Substitutions in a nanobody directed at a DUF4276 family protein

The target is a DUF4276 family protein from unclassified Nitrospira, with the sequence: MSYKAIYLLLEGDDDKRFADSVIVPRLEHTYQEVKIVKYAQMKNEKFVAYITSIRGMGAEYIILADIDGEPCVTRKKQRIVQTYKSAEIEKVIVVRREIESWYLAGLNAETCKKLKVTLGNDTEVIAKEHFDELIPRAFLNRTDFLVEILRCYAVSSALTKSKSFQYMCSRLGIV

The starting binder, a nanobody numbered sequentially along its chain, is: QVQLVESGGGLVQPGRSLRLSCAASGYTGIFLIMAWYRQAPGKQRELVASIFLNGYKDYADSVKGRFTISRDNGKNTVYLQMNSLKPEDTAVYYCNVDDEDYWGQGTQVTVSS

All structures and binding effects described here are inferred by computation, not measured.

The first round introduces p.Phe52Glu and p.Tyr56His into the starting design, which serves as the reference; the binder is now predicted to bind far less readily. Both positions lie in CDR2 and face a target helix, Phe52 resting against its Lys46, Ala49 and Tyr50, and Tyr56 against its Glu45, Lys46 and Ala49. The variant cannot be placed reliably on the target. Lost nonpolar packing is a likely cause, though either substitution could be responsible.

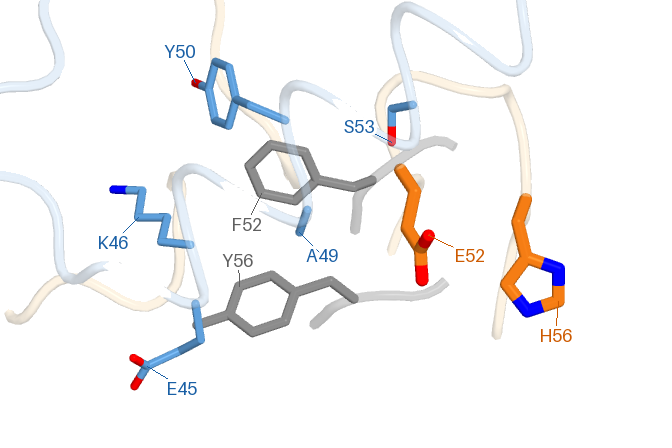
The substitutions p.Phe52Glu and p.Tyr56His, with old side chains in gray, new ones in orange, and target Glu45, Lys46, Ala49 and Tyr50 in blue. In every panel, a dashed line is a polar contact in that particular model; only those that persist from model to model count as bonds in the text.

The p.Leu32Pro and p.Phe52Tyr mutant is expected to bind far less avidly than the reference. Leu32, in CDR1, normally nestles among target Tyr7, Tyr50, Ser53, Ile54 and Met57, a largely hydrophobic patch. Proline shortens its reach and constrains the backbone, while tyrosine adds a hydroxyl to the ring at 52. Either might explain why no dependable complex emerges.

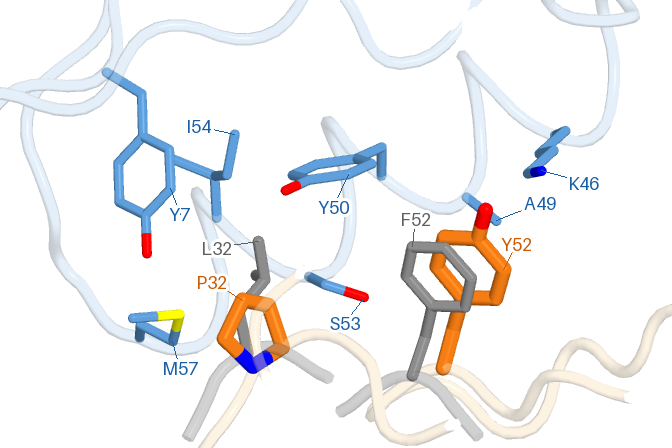
The substitutions p.Leu32Pro and p.Phe52Tyr, with target Tyr7, Lys46, Tyr50, Ile54 and Met57.

Here p.Phe52Tyr is examined with p.Asp98Trp. Predicted binding is greatly diminished, and the binder's position becomes uncertain. Asp98, in CDR3, only grazes target Lys35, so there is little contact to lose. The trouble may instead be the bulk of tryptophan, or the hydroxyl added where Phe52 meets the target helix.

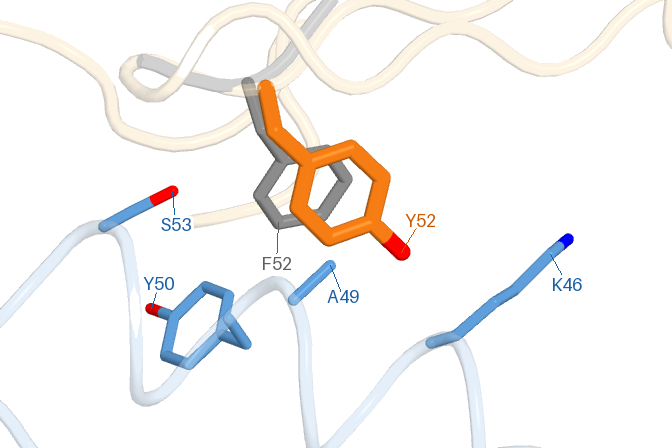
The substitution p.Phe52Tyr beside target Lys46, Ala49, Tyr50 and Ser53.

Relative to the reference, p.Phe52Ser makes the modelled interaction far weaker. This substitution alone is enough to leave the binder without a well-defined position. Serine cannot cover target Lys46, Ala49 and Tyr50 as a phenyl ring does, which suggests that Phe52 anchors the interface.

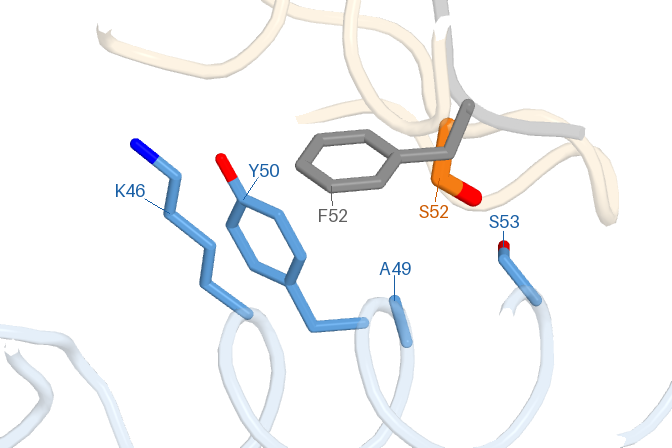
The substitution p.Phe52Ser beside target Lys46, Ala49, Tyr50 and Ser53.

Given p.Leu53Thr and p.Asn54Thr in CDR2, the binder is predicted to bind about as before. Leu53 lies against target Ser53 and Met57, whereas Thr53 hydrogen bonds to that serine. Asn54 touches target Ala49 and Thr52 and hydrogen bonds to Ser53, whereas Thr54 simply leans on the serine. Elsewhere, binder Asp58 and Glu100 lose salt bridges while Asp99 gains one. The changes appear to cancel, and the reference stands.

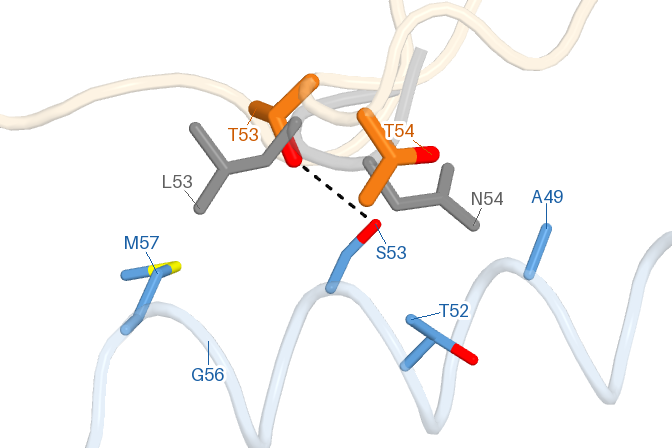
The substitutions p.Leu53Thr and p.Asn54Thr, with target Ala49, Thr52, Ser53 and Met57.

The p.Phe52Tyr and p.Asn54Arg mutant is expected to bind far less avidly than the reference. No trustworthy arrangement is found. Arginine may be too long to reproduce the hydrogen bonds from Asn54 to target Ser53. However, p.Phe52Tyr has now accompanied a large loss with three different partners, which casts suspicion on its hydroxyl without isolating it.

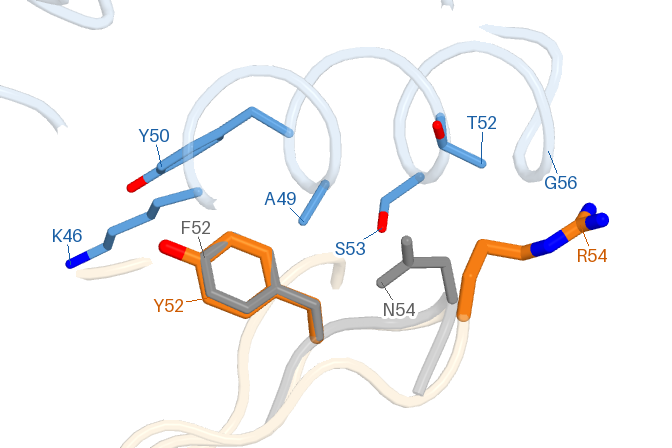
The substitutions p.Phe52Tyr and p.Asn54Arg, laid onto the reference pose, with target Lys46, Ala49, Tyr50, Thr52 and Ser53.

Here p.Tyr56Asn is examined. Predicted binding is essentially unaffected, and the substitution is not kept. Asparagine gives up the ring's packing against target Glu45, Lys46 and Ala49, merely brushing the alanine. Binder Asp99 replaces Asp58 as the partner of target Lys46, and binder Tyr27 gains a hydrogen bond to target Glu33. Such compensation may be why this ring is dispensable.

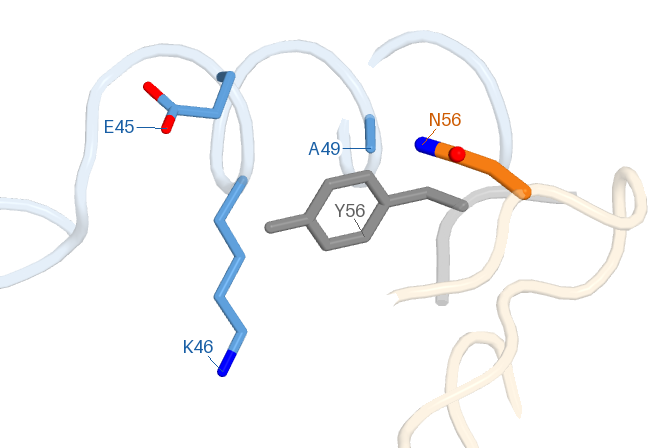
The substitution p.Tyr56Asn beside target Glu45, Lys46 and Ala49.

Relative to the reference, p.Phe52Asp with p.Asp98Leu makes the computed interaction far weaker. The complex is too uncertain for new contacts to be read. Leucine removes a charge near target Lys35, but exchanging the anchoring ring for a short carboxylate, which is costly to bury, could account for the loss by itself.

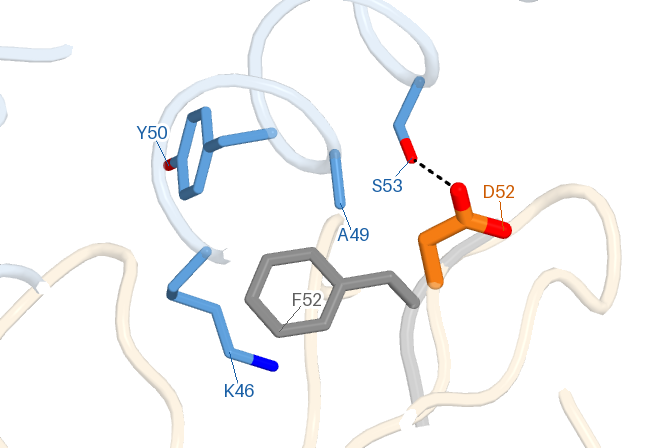
The substitution p.Phe52Asp beside target Lys46, Ala49, Tyr50 and Ser53.

With p.Tyr27Pro and p.Leu32Arg in CDR1, the binder is predicted to bind far less readily, and it finds no convincing fit. Tyr27 makes only glancing contact with target Tyr3. The likelier problem is a charge entering the hydrophobic patch that Leu32 occupies, although proline may also distort the loop.

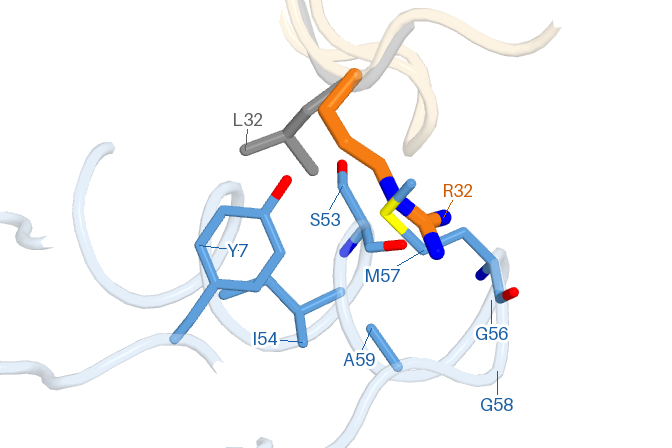
The substitution p.Leu32Arg, laid onto the reference pose, with target Tyr7, Ser53, Ile54 and Met57.

The p.Ile33Phe and p.Leu53Gly mutant is expected to bind much as the reference does. In CDR1, Ile33 touches target Tyr50, and the larger phenylalanine reaches Lys46 as well. Glycine at 53 abandons target Met57 and scarcely meets Ser53. A gain at one site may offset a loss at the other, and neither substitution is carried forward.

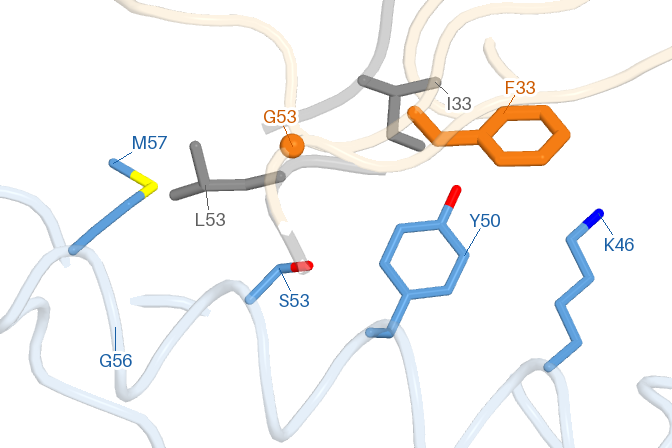
The substitutions p.Ile33Phe and p.Leu53Gly, with target Lys46, Tyr50, Ser53 and Met57.

Here p.Gly29Tyr and p.Asn54Ser are examined. Predicted binding is enhanced, and this variant becomes the reference. Gly29, in CDR1, has no lasting contact, whereas Tyr29 lies against target Tyr3 and hydrogen bonds to it. Ser54 keeps the contact with target Thr52 and the backbone hydrogen bond to Ser53, but gives up Ala49 and the other bond to that serine. Binder Leu53 also gains a backbone hydrogen bond to target Ser53. The new aromatic contact is an attractive explanation, but the credit belongs to the pair.

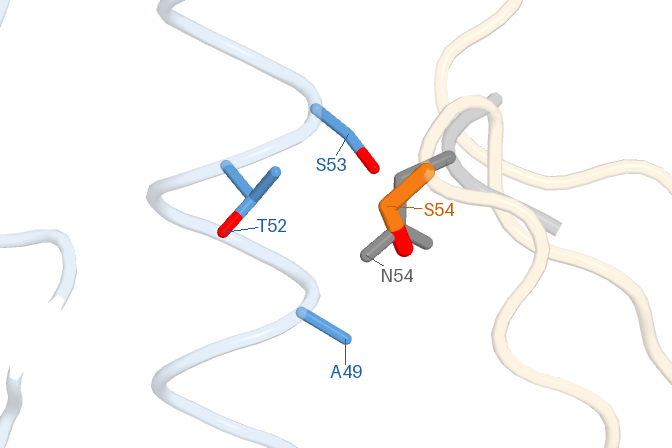
The substitution p.Asn54Ser beside target Ala49, Thr52 and Ser53.

Relative to the new reference, p.Leu53Asn with p.Ser54Ala makes the modelled interaction weaker. Asn53 touches and hydrogen bonds to target Ser53 but does not reach Met57, while Ala54 retains only target Thr52. Both positions lose their backbone hydrogen bonds to target Ser53, suggesting that the loop sits less snugly on the helix.

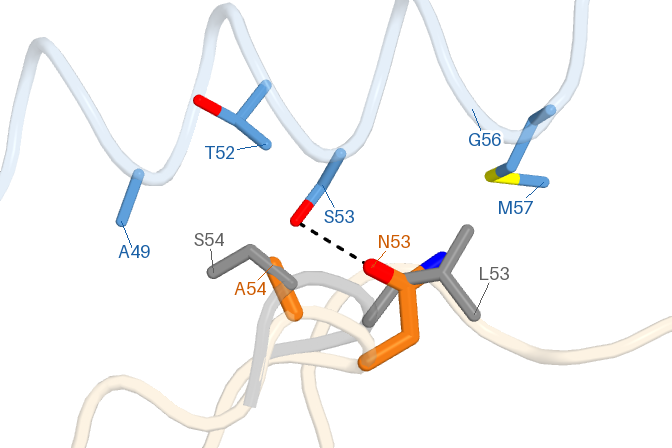
The substitutions p.Leu53Asn and p.Ser54Ala, with target Thr52, Ser53 and Met57.

Carrying p.Tyr29Ser and p.Leu53Met, the binder is predicted to bind less readily. Ser29 loses both the packing and the hydrogen bond with target Tyr3. Met53 adds target Gly56 to the surface that leucine covers, but lacks the backbone hydrogen bond to target Ser53. The result fits a useful role for Tyr29, though both substitutions may contribute.

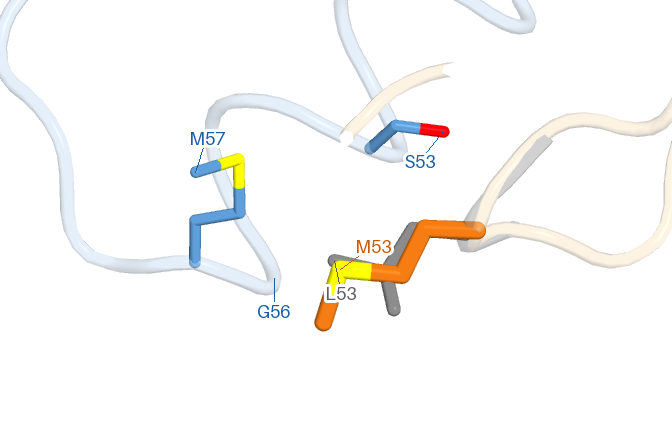
The substitution p.Leu53Met beside target Ser53, Gly56 and Met57.

The p.Leu32Ser and p.Glu100Trp mutant is expected to bind far less avidly than the reference, and its placement is unresolved. Serine is probably too small and polar for the patch around target Tyr7, Ile54 and Met57. In CDR3, tryptophan cannot form the salt bridge that Glu100 makes with target Lys35.

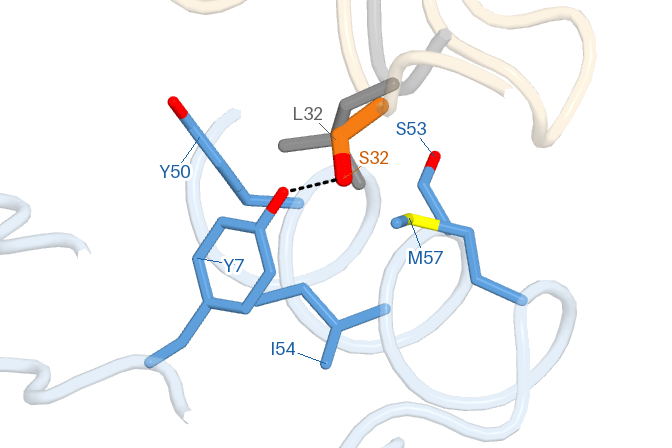
The substitution p.Leu32Ser among target Tyr7, Tyr50, Ser53, Ile54 and Met57.

This round examines p.Leu32Glu with p.Phe52Leu. Predicted binding is sharply diminished, with no credible model of the complex. Both original side chains press against target Tyr50 and its neighbours. Glutamate brings charge to that surface, and leucine, although hydrophobic, lacks a flat ring, so the pair plausibly disrupts both sides of the core.

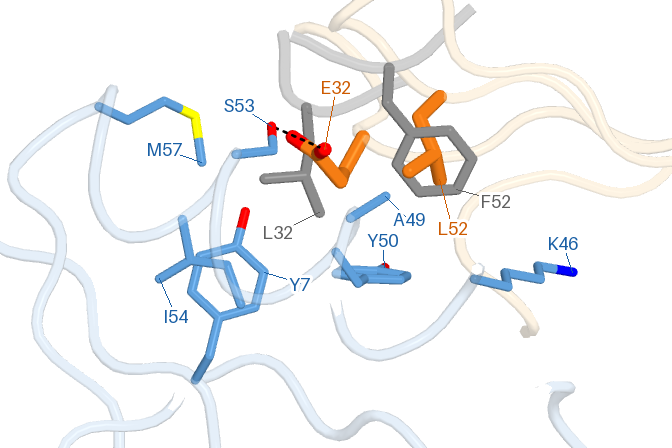
The substitutions p.Leu32Glu and p.Phe52Leu, with target Tyr7, Lys46, Tyr50, Ile54 and Met57.

Relative to the reference, p.Leu53Tyr with p.Glu100Asp makes the computed interaction stronger, and both are carried forward. Like leucine, Tyr53 covers target Ser53 and Met57, but it also lies over Gly56 and hydrogen bonds to its backbone, which glycine leaves accessible. Binder Ile30 now meets target Met57, and binder Ser54 gains packing and a hydrogen bond with target Ser53. The shorter Asp100 loses the salt bridge to target Lys35, so tyrosine seems the likelier source of the gain, although it is not tested alone.

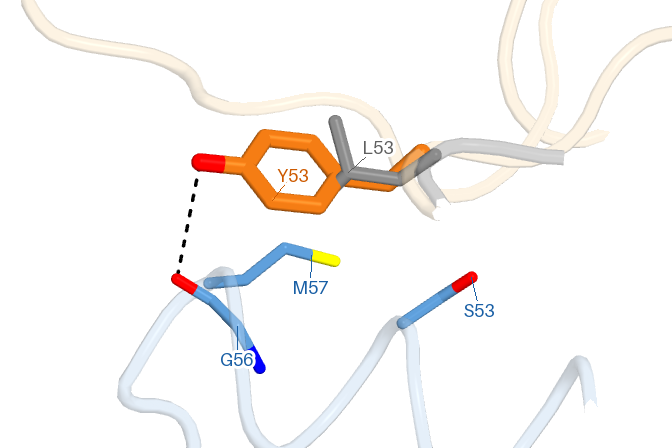
The substitution p.Leu53Tyr beside target Ser53, Gly56 and Met57.

With p.Asp58Glu added to this reference, the binder is predicted to bind more readily, and the substitution is kept. Asp58, in CDR2, pairs with target Lys46 in the starting design but by now hardly reaches it. Glu58 both rests against the lysine and forms a salt bridge with it. Since the charge is unchanged, the extra methylene probably supplies the missing reach.

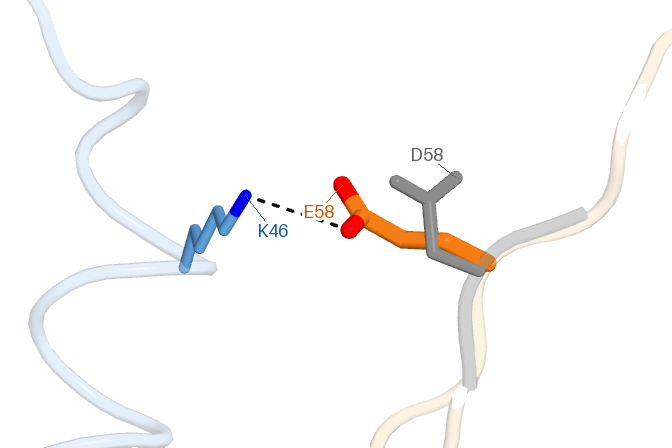
The substitution p.Asp58Glu beside target Lys46.

The best design combines p.Gly29Tyr, p.Leu53Tyr, p.Asn54Ser, p.Asp58Glu and p.Glu100Asp. It is predicted to bind far better than the starting nanobody, and its interface is modelled with confidence.

Its sequence is: QVQLVESGGGLVQPGRSLRLSCAASGYTYIFLIMAWYRQAPGKQRELVASIFYSGYKEYADSVKGRFTISRDNGKNTVYLQMNSLKPEDTAVYYCNVDDDDYWGQGTQVTVSS

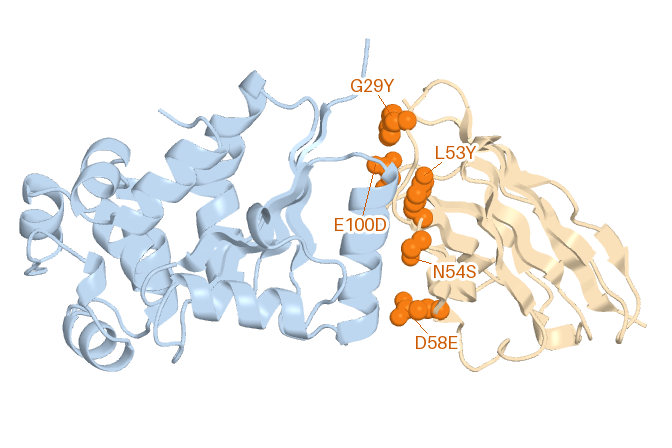
The whole final complex, with the target in pale blue, the binder in pale orange and the side chains that differ from the start as orange spheres.

Against this target, the predictions favor a hydrophobic core of binder Leu32 and Phe52, with Ile33 alongside, gathered around target Tyr50. Beside that core they favor tyrosine at binder position 29 to meet target Tyr3, tyrosine at 53 to cover target Gly56 and Met57, and serine at 54 to hydrogen bond with target Ser53, although each arrives as half of a pair. They also favor acidic side chains that reach the target's lysines: Glu58 pairs with Lys46, and in the best design Asp98 pairs with Lys35. Binder position 56 tolerates asparagine in place of its ring.

The predictions chiefly disfavor disturbing the core. Every variant that replaces binder Leu32 or Phe52 fares far worse, even with tyrosine or leucine at 52, though only p.Phe52Ser shows the effect alone. Small polar and charged residues are best avoided at both positions, and changes at the rim appear most promising when they add contacts while preserving the backbone hydrogen bonds between CDR2 and target Ser53.